Shaping a Minibinder for LytR

The target was the sensory transduction protein LytR from Bacteroides ovatus, possibly a single domain of it.

Target sequence: MTTAPKLEQLLEYLGGAVPTPHYRERFLVSRKDEYITIEVQNVCFIHSQQNITRLYLTDGTSATIPYTLDQLEKEMNPASFFRANRQHMIQVRHIKKVSNWFNYKLKVEMNGYPQEEILISREKAATFKKWLDK

Starting design, a 78-residue minibinder: HHHPSPAEKRELQAEMNALAFEMGRVYERVRAIVAEIEDNPGMSEARRARLEQMIARNVPYFLRLNAQYQRVKARYDQ

Here is the predicted structure of the unmutated complex.
Amino acid sequence: MTTAPKLEQLLEYLGGAVPTPHYRERFLVSRKDEYITIEVQNVCFIHSQQNITRLYLTDGTSATIPYTLDQLEKEMNPASFFRANRQHMIQVRHIKKVSNWFNYKLKVEMNGYPQEEILISREKAATFKKWLDK
Amino acid sequence: HHHPSPAEKRELQAEMNALAFEMGRVYERVRAIVAEIEDNPGMSEARRARLEQMIARNVPYFLRLNAQYQRVKARYDQ
Repeated sequence: MTTAPKLEQLLEYLGGAVPTPHYRERFLVSRKDEYITIEVQNVCFIHSQQNITRLYLTDGTSATIPYTLDQLEKEMNPASFFRANRQHMIQVRHIKKVSNWFNYKLKVEMNGYPQEEILISREKAATFKKWLDK
Repeated sequence: HHHPSPAEKRELQAEMNALAFEMGRVYERVRAIVAEIEDNPGMSEARRARLEQMIARNVPYFLRLNAQYQRVKARYDQ
């Protein structure tokens, strides 16, 4: 009888009241006269340039979507997706390797896209490593 | 005064996710404090009182987050 029943009841209440978040599961993309769906697990990384956002897929294809990386950062599961820099958001399951880079930056290579240079700034490097080590 | 558009639902869902995340963080903080109290039955009364004050500050904050969550959810379910 060392635990007050009030504290245990409080924990049960708080834990039961935490809602389950719901993150984006897929994208609907229009191509010619048809729609296709893209499941988020098949997104290798997302790149934004000149206000055009593109999904780069595990099958080597890509698709333009009408969302910004700032919007997607709110919608994508943060356990799976990381905002690497202003132009890139990456998915952890498709990272091939992470290397030390000049000036304390990190370089991320994504499966199937060795030519894409994705850099993590010195300021974000520690956060990124923590995010990976879960 | 009709249902929120798909774009509005995406924004409302993002707000709900952010609130849920913060509520989870507060819950884990309180859970850790309770565990410290339970794991140390010989702690001083002063230390226990400080820990209980930390819990007391976090509960109203959690309740405010929950109220915000319910308001956003009501708009989403419109």

The site on LytR comprised a helix spanning Ala4 to Ala17, the following loop from Val18 to Arg24, and nearby Thr2, Tyr67, Lys74 and Glu75. The binder presented two helices to it. All structures and binding outcomes here are predictions, with no experimental measurements behind them.

Each step mutated the working design, the best so far. Mutations came in groups, so their individual effects could only be inferred.

1. F21M, E28Q and R31K altered the binder's first helix. Phe21 and Glu28 had no steady contacts, while Arg31 lay against target Leu11. The predicted effect on binding was favorable, and this variant became the working design. Met21 reached target Pro78, Gln28 remained clear of the target, and Lys31 only grazed Leu11. The flexible methionine may have helped, although its new contact did not persist in later designs.

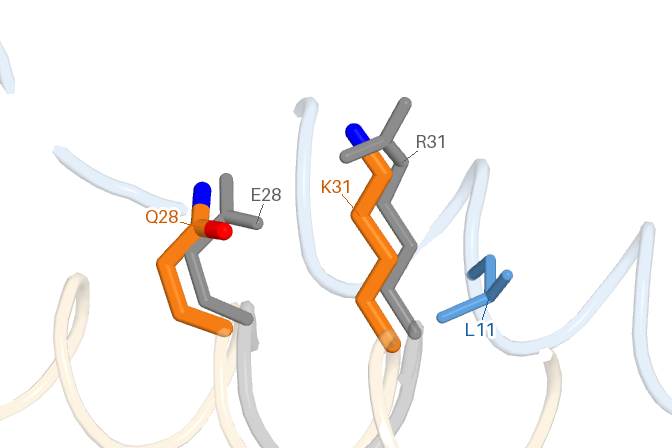
R31K and E28Q near target Leu11, with old side chains in gray, new ones in orange and target residues in blue. Here and below, any dashes link polar atoms that lie close in one sampled model; a bond that most other predictions lack is treated as absent in the text.

2. Q13R, M21I and Y27L came next. Binder Gln13 had brushed target His22, Met21 had touched Pro78, and Tyr27 had covered Leu11, Leu14, Gly15 and Val18. The variant was expected to bind more weakly than the working design and was set aside. Arg13 rested on His22, but Ile21 lost Pro78 and Leu27 lost Leu11. Leucine was probably too small to span this hydrophobic patch.

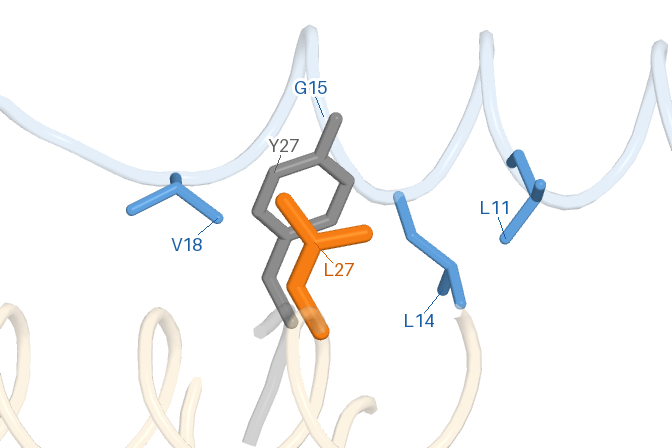
Y27L with target Leu11, Leu14, Gly15 and Val18.

3. A14V, E38L, S44A and R57Q were combined. Binder Ala14 had touched target Lys74, and Glu38 had sat near the like-charged Glu8; Ser44 and Arg57 had no steady contacts. The mutations likely made a tighter binder by prediction, and all were carried into the working design. Val14 stayed against Lys74, and Leu38 met target Ala4, although Met21 left Pro78. Trading charge repulsion for nonpolar contact plausibly helped, as may valine's larger surface.

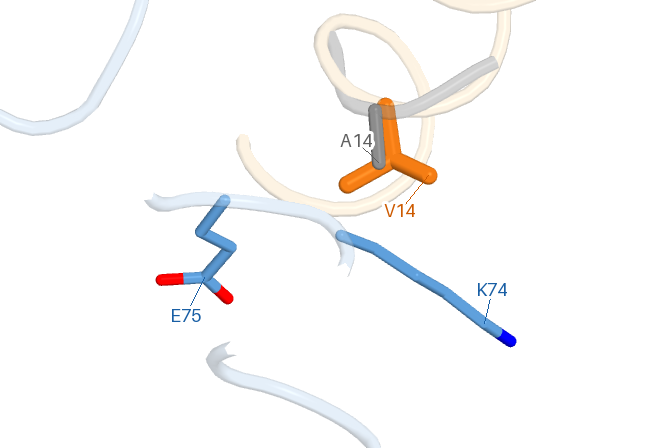
A14V with target Lys74 and Glu75.

4. Q13Y, G24L and R48S replaced binder Gln13, which lay on target His22, Gly24, which skimmed Val18, and Arg48, which hydrogen-bonded to the Thr2 backbone. With these mutations, the modelled grip was far looser than the working design's. Tyr13 kept His22 and Leu24 pressed on Val18, but Ser48 made no contact. Despite new hydrogen bonds elsewhere, binder Val14 left Lys74 and Asn17 left Pro21. Leucine's bulk may have shifted the helix.

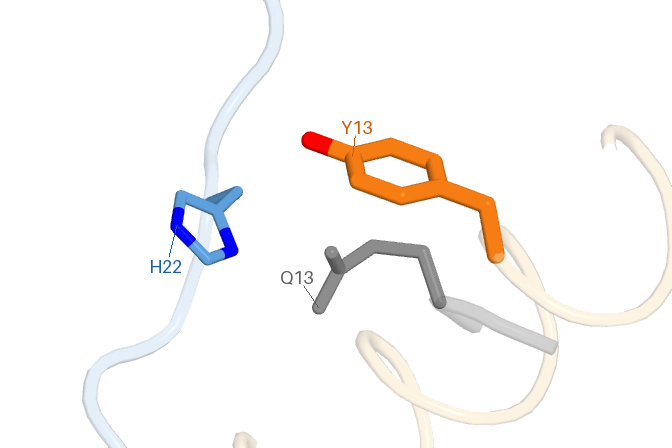
Q13Y beside target His22.

5. R10D, V34S, R48A and F62L involved both helices. Binder Arg10 had been near target Arg24, Val34 on Leu7 and Leu11, Arg48 bonded to Thr2, and Phe62 on Leu14, Ala17 and Val18. The binding prediction was strongly unfavorable. No reliable complex emerged, so new contacts could not be assigned. Lost hydrophobic surface and a lost hydrogen bond probably outweighed any relief of arginine repulsion.

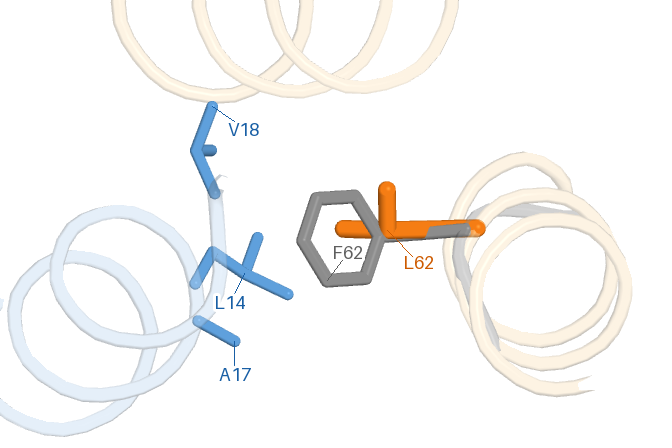
F62L, overlaid on the working design's pose, with target Leu14, Ala17 and Val18.

6. M21R, G24A, V30I and L63F followed. Binder Met21 had grazed target Pro21 and Tyr23, Gly24 had skimmed Val18, Val30 had touched Leu14, and Leu63 had touched Tyr13. One would have expected about equally tight binding, and the working design stood. Arg21 and Ala24 made only light contacts, Ile30 kept Leu14, and Phe63 reached both Tyr13 and Leu14. These positions apparently tolerated the changes, unless gains and losses cancelled.

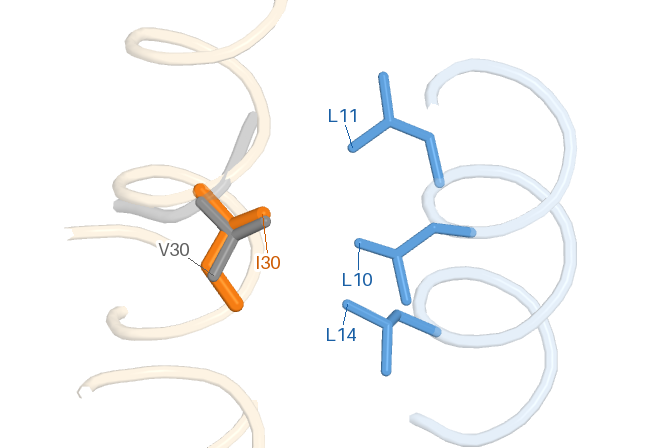
V30I with target Leu10, Leu11 and Leu14.

7. V14E, Y27F, L38G and V59Q altered binder Val14 at target Lys74, Tyr27 on the hydrophobic patch, Leu38 at Ala4 and Val59 at Leu10. The computed result was a much looser binder. Phe27 retained the tyrosine's contacts, Glu14 touched Lys74 without a salt bridge, Gly38 lost Ala4, and Gln59 lay on Leu10. Placing a polar amide against leucine and a flexible glycine in a helix were both plausible costs.

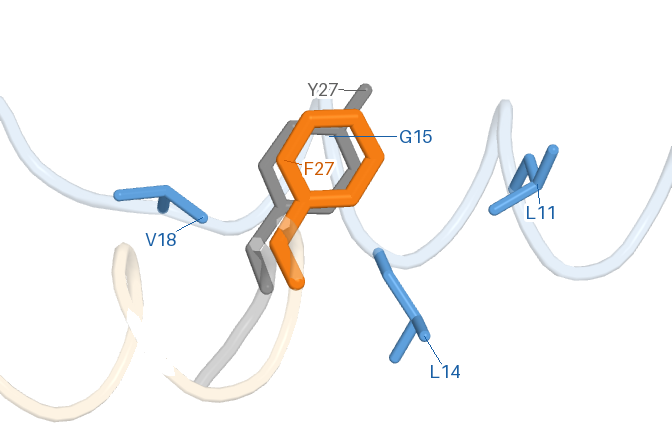
Y27F with target Leu11, Leu14, Gly15 and Val18.

8. V14D, M23Y, Y27S and F62K replaced binder Val14 at target Lys74, Met23 at Pro19, and the Tyr27 and Phe62 rings that shared Leu14 and Val18. The predicted grip was far weaker than the working design's, with no dependable binding arrangement. A small hydroxyl group and a charged chain were probably poor substitutes for rings covering nonpolar surface.

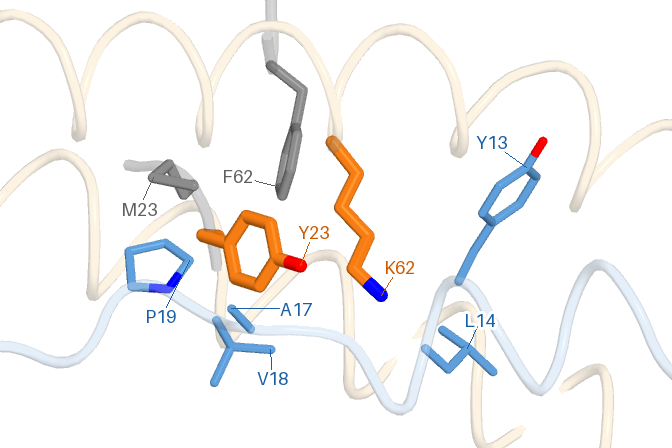
M23Y and F62K near target Tyr13, Leu14, Ala17, Val18 and Pro19.

9. R10N, L38K and N66Y changed binder Arg10 near target Arg24, Leu38 on Ala4, and Asn66, which brushed Ala17. The prediction for binding was unfavorable. Yet Asn10 hydrogen-bonded to target Glu75, Lys38 formed a salt bridge with Glu8, and Tyr66 rested on Ala17. These contacts did not explain the decline, though exposed polar pairs often gain little because they must compete with water.

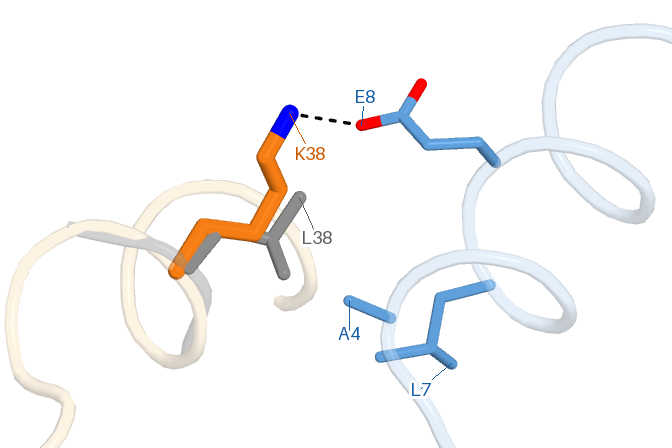
L38K with target Ala4, Leu7 and Glu8.

10. Y27F, I37A and F62L trimmed binder Tyr27 on the hydrophobic patch, Ile37 at the edge of target Leu7, and Phe62 on Leu14, Ala17 and Val18. Weaker binding was expected than for the working design. Phe27 again kept its contacts and Ala37 still grazed Leu7, but Leu62 reached only Leu14, and neighboring contacts rearranged. Losing coverage of Ala17 and Val18 was a likely cause, although the tyrosine hydroxyl might also have mattered.

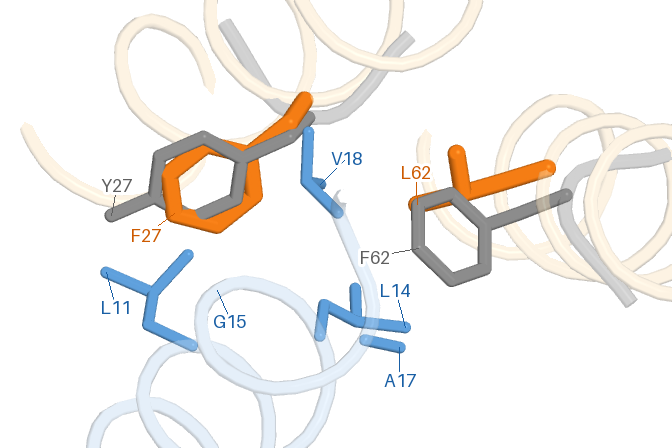
Y27F and F62L with target Leu11, Leu14, Gly15, Ala17 and Val18.

11. V14S, A20D, M21L and F62V were made together. Binder Val14 had touched target Lys74, Ala20 had nestled against Pro19 and Pro21, Met21 had grazed Pro21 and Tyr23, and Phe62 had covered Leu14, Ala17 and Val18. The mutations yielded a much looser binder by prediction, and its placement was uncertain. Aspartate would have pressed a charge against proline rings, while valine probably lacked phenylalanine's reach.

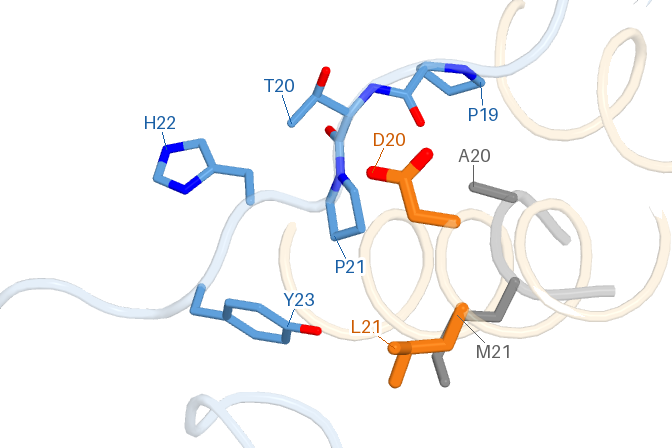
A20D and M21L along the target loop from Pro19 to Tyr23.

12. N17Y, R48E, F62M and Y69I altered binder Asn17, which touched target Pro21 and hydrogen-bonded to the His22 backbone, along with Arg48 at Thr2, Phe62 on the patch and Tyr69 on Pro19. The modelled grip became far looser, and no trustworthy complex was found. Tyrosine was probably too long to reproduce the asparagine's bond, and glutamate could not donate a hydrogen bond as arginine had.

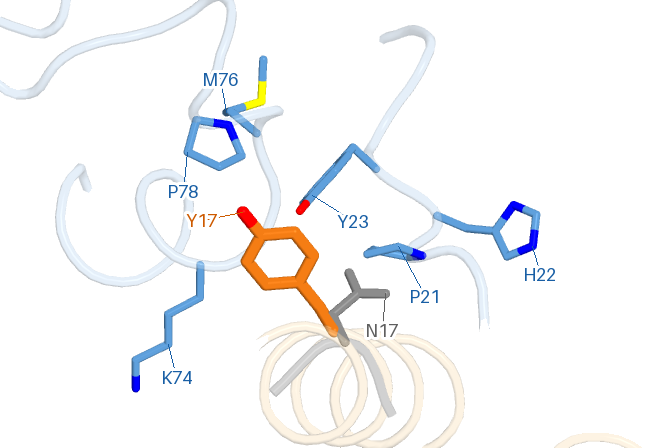
N17Y, overlaid on the working design's pose, near target Pro21, His22, Tyr23 and Lys74.

13. M21D, M23F and V30I changed binder Met21 beside target Pro21 and Tyr23, Met23 on Pro19, and Val30 on Leu14. The computed effect on binding was strongly unfavorable. Asp21 hydrogen-bonded to Tyr23, Phe23 touched Val18 and Pro19, and Ile30 kept Leu14. The contacts offered no clear explanation. Since V30I had appeared in the neutral step 6, suspicion fell on the aspartate's charge or the rigid ring.

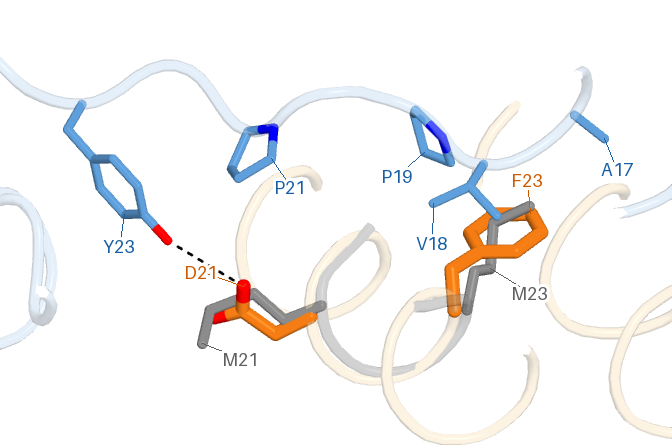
M23F and M21D near target Val18, Pro19, Pro21 and Tyr23.

14. A20L, M23L and F62L put leucine in place of binder Ala20 at target Pro19 and Pro21, Met23 at Pro19, and Phe62 on the patch. One would have expected far weaker binding, and the docking was unresolved. F62L had been compatible with a defined complex in step 10, so crowding of the prolines by the other leucines may have added to the damage.

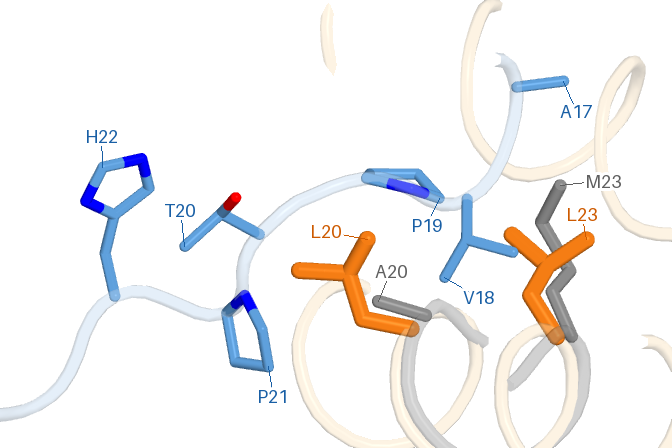
A20L and M23L, overlaid on the working design's pose, along target Ala17 to His22.

15. N17Q, Y27R, K31R and I55T replaced binder Asn17 at target Pro21 and His22, Tyr27 on the patch, Lys31 on Leu11, and Ile55, which skimmed Leu7 and Leu10. The predicted outcome was a much looser binder without a well-defined position. Arginine at 27 would have brought charge onto nonpolar surface, and the longer glutamine may have misplaced the amide at 17.

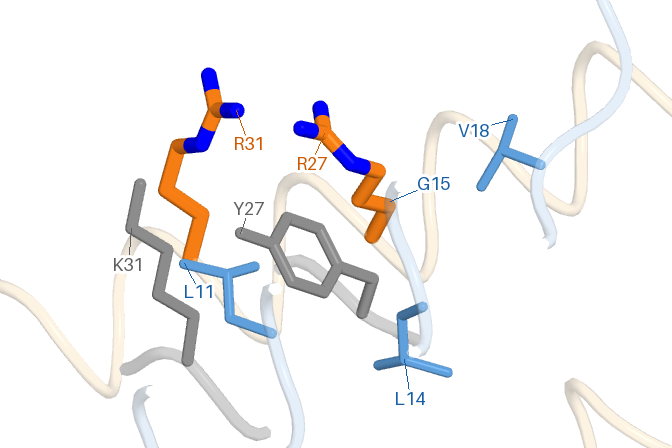
Y27R and K31R with target Leu11, Leu14, Gly15 and Val18.

16. V14Y, Y27P and N66E altered binder Val14 at target Lys74, Tyr27 on the patch, and Asn66 near Ala17. The expected grip was far weaker than the working design's. Tyr14 gained a hydrogen bond to target Glu75, and Glu66 brushed Tyr13 and Ala17, but Pro27 held only Leu14. Binder Val30 slid from Leu14 to Leu11, which Val34 lost. Proline probably distorted the helix besides removing the aromatic ring.

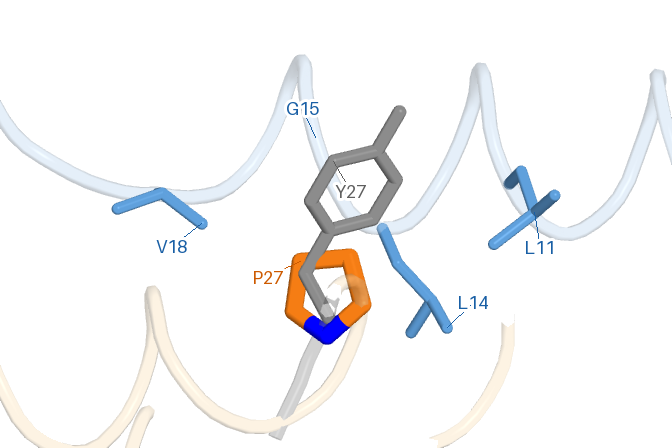
Y27P with target Leu11, Leu14, Gly15 and Val18.

17. N17G, V30T and V59L changed binder Asn17 at target Pro21 and His22, Val30 on Leu14, and Val59 on Leu10. The binding prediction was strongly unfavorable. Gly17 lost the hydrogen bond and Pro21, while Thr30 and Leu59 kept their partners. New contacts from binder Val14 and Met21 apparently could not offset the missing amide and a hydroxyl placed against leucine.

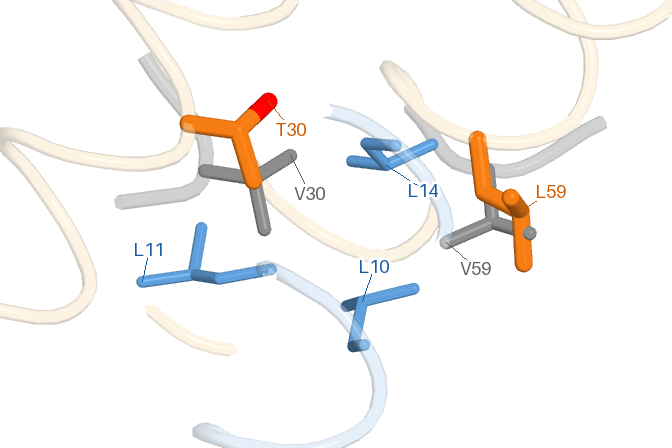
V30T and V59L with target Leu10, Leu11 and Leu14.

The best design was therefore the one from step 3, carrying A14V, F21M, E28Q, R31K, E38L, S44A and R57Q. It was predicted to bind far better than the starting design, with a confidently modelled interface.

Final design: HHHPSPAEKRELQVEMNALAMEMGRVYQRVKAIVAEILDNPGMAEARRARLEQMIAQNVPYFLRLNAQYQRVKARYDQ

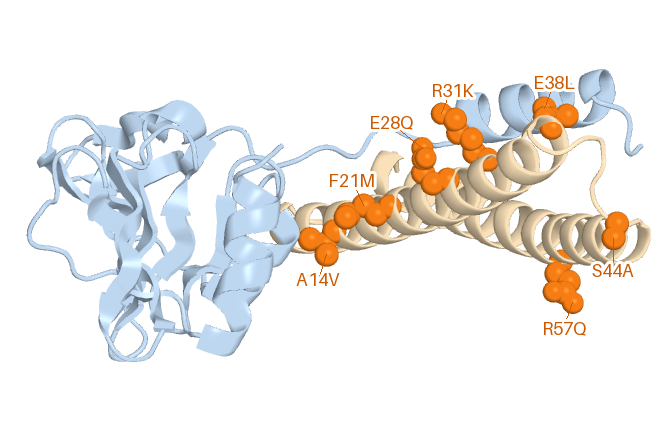
The final complex, with the target in pale blue, the binder in pale orange and side chains that differ from the start as orange spheres.

Overall, the predictions favored broad nonpolar coverage of the target helix. Binder Tyr27 and Phe62 covered the patch around target Leu14 and Val18, and every variant replacing either fared worse, though always alongside other mutations. Aliphatic side chains at binder positions 30, 34, 38 and 59 extended that surface over target Ala4, Leu7, Leu10 and Leu11. Along the target loop, the models favored small Ala20, flexible Met23 and the short amide of Asn17, bonded to the target's His22 backbone. Binder Val14 suited target Lys74, and Arg48 supplied a hydrogen bond to target Thr2.

The predictions argued against polar or charged groups on the hydrophobic patch, bulk at binder positions 20 and 24, and new proline or glycine in the first helix. Added hydrogen bonds and salt bridges at the rim did not by themselves signal better predicted binding.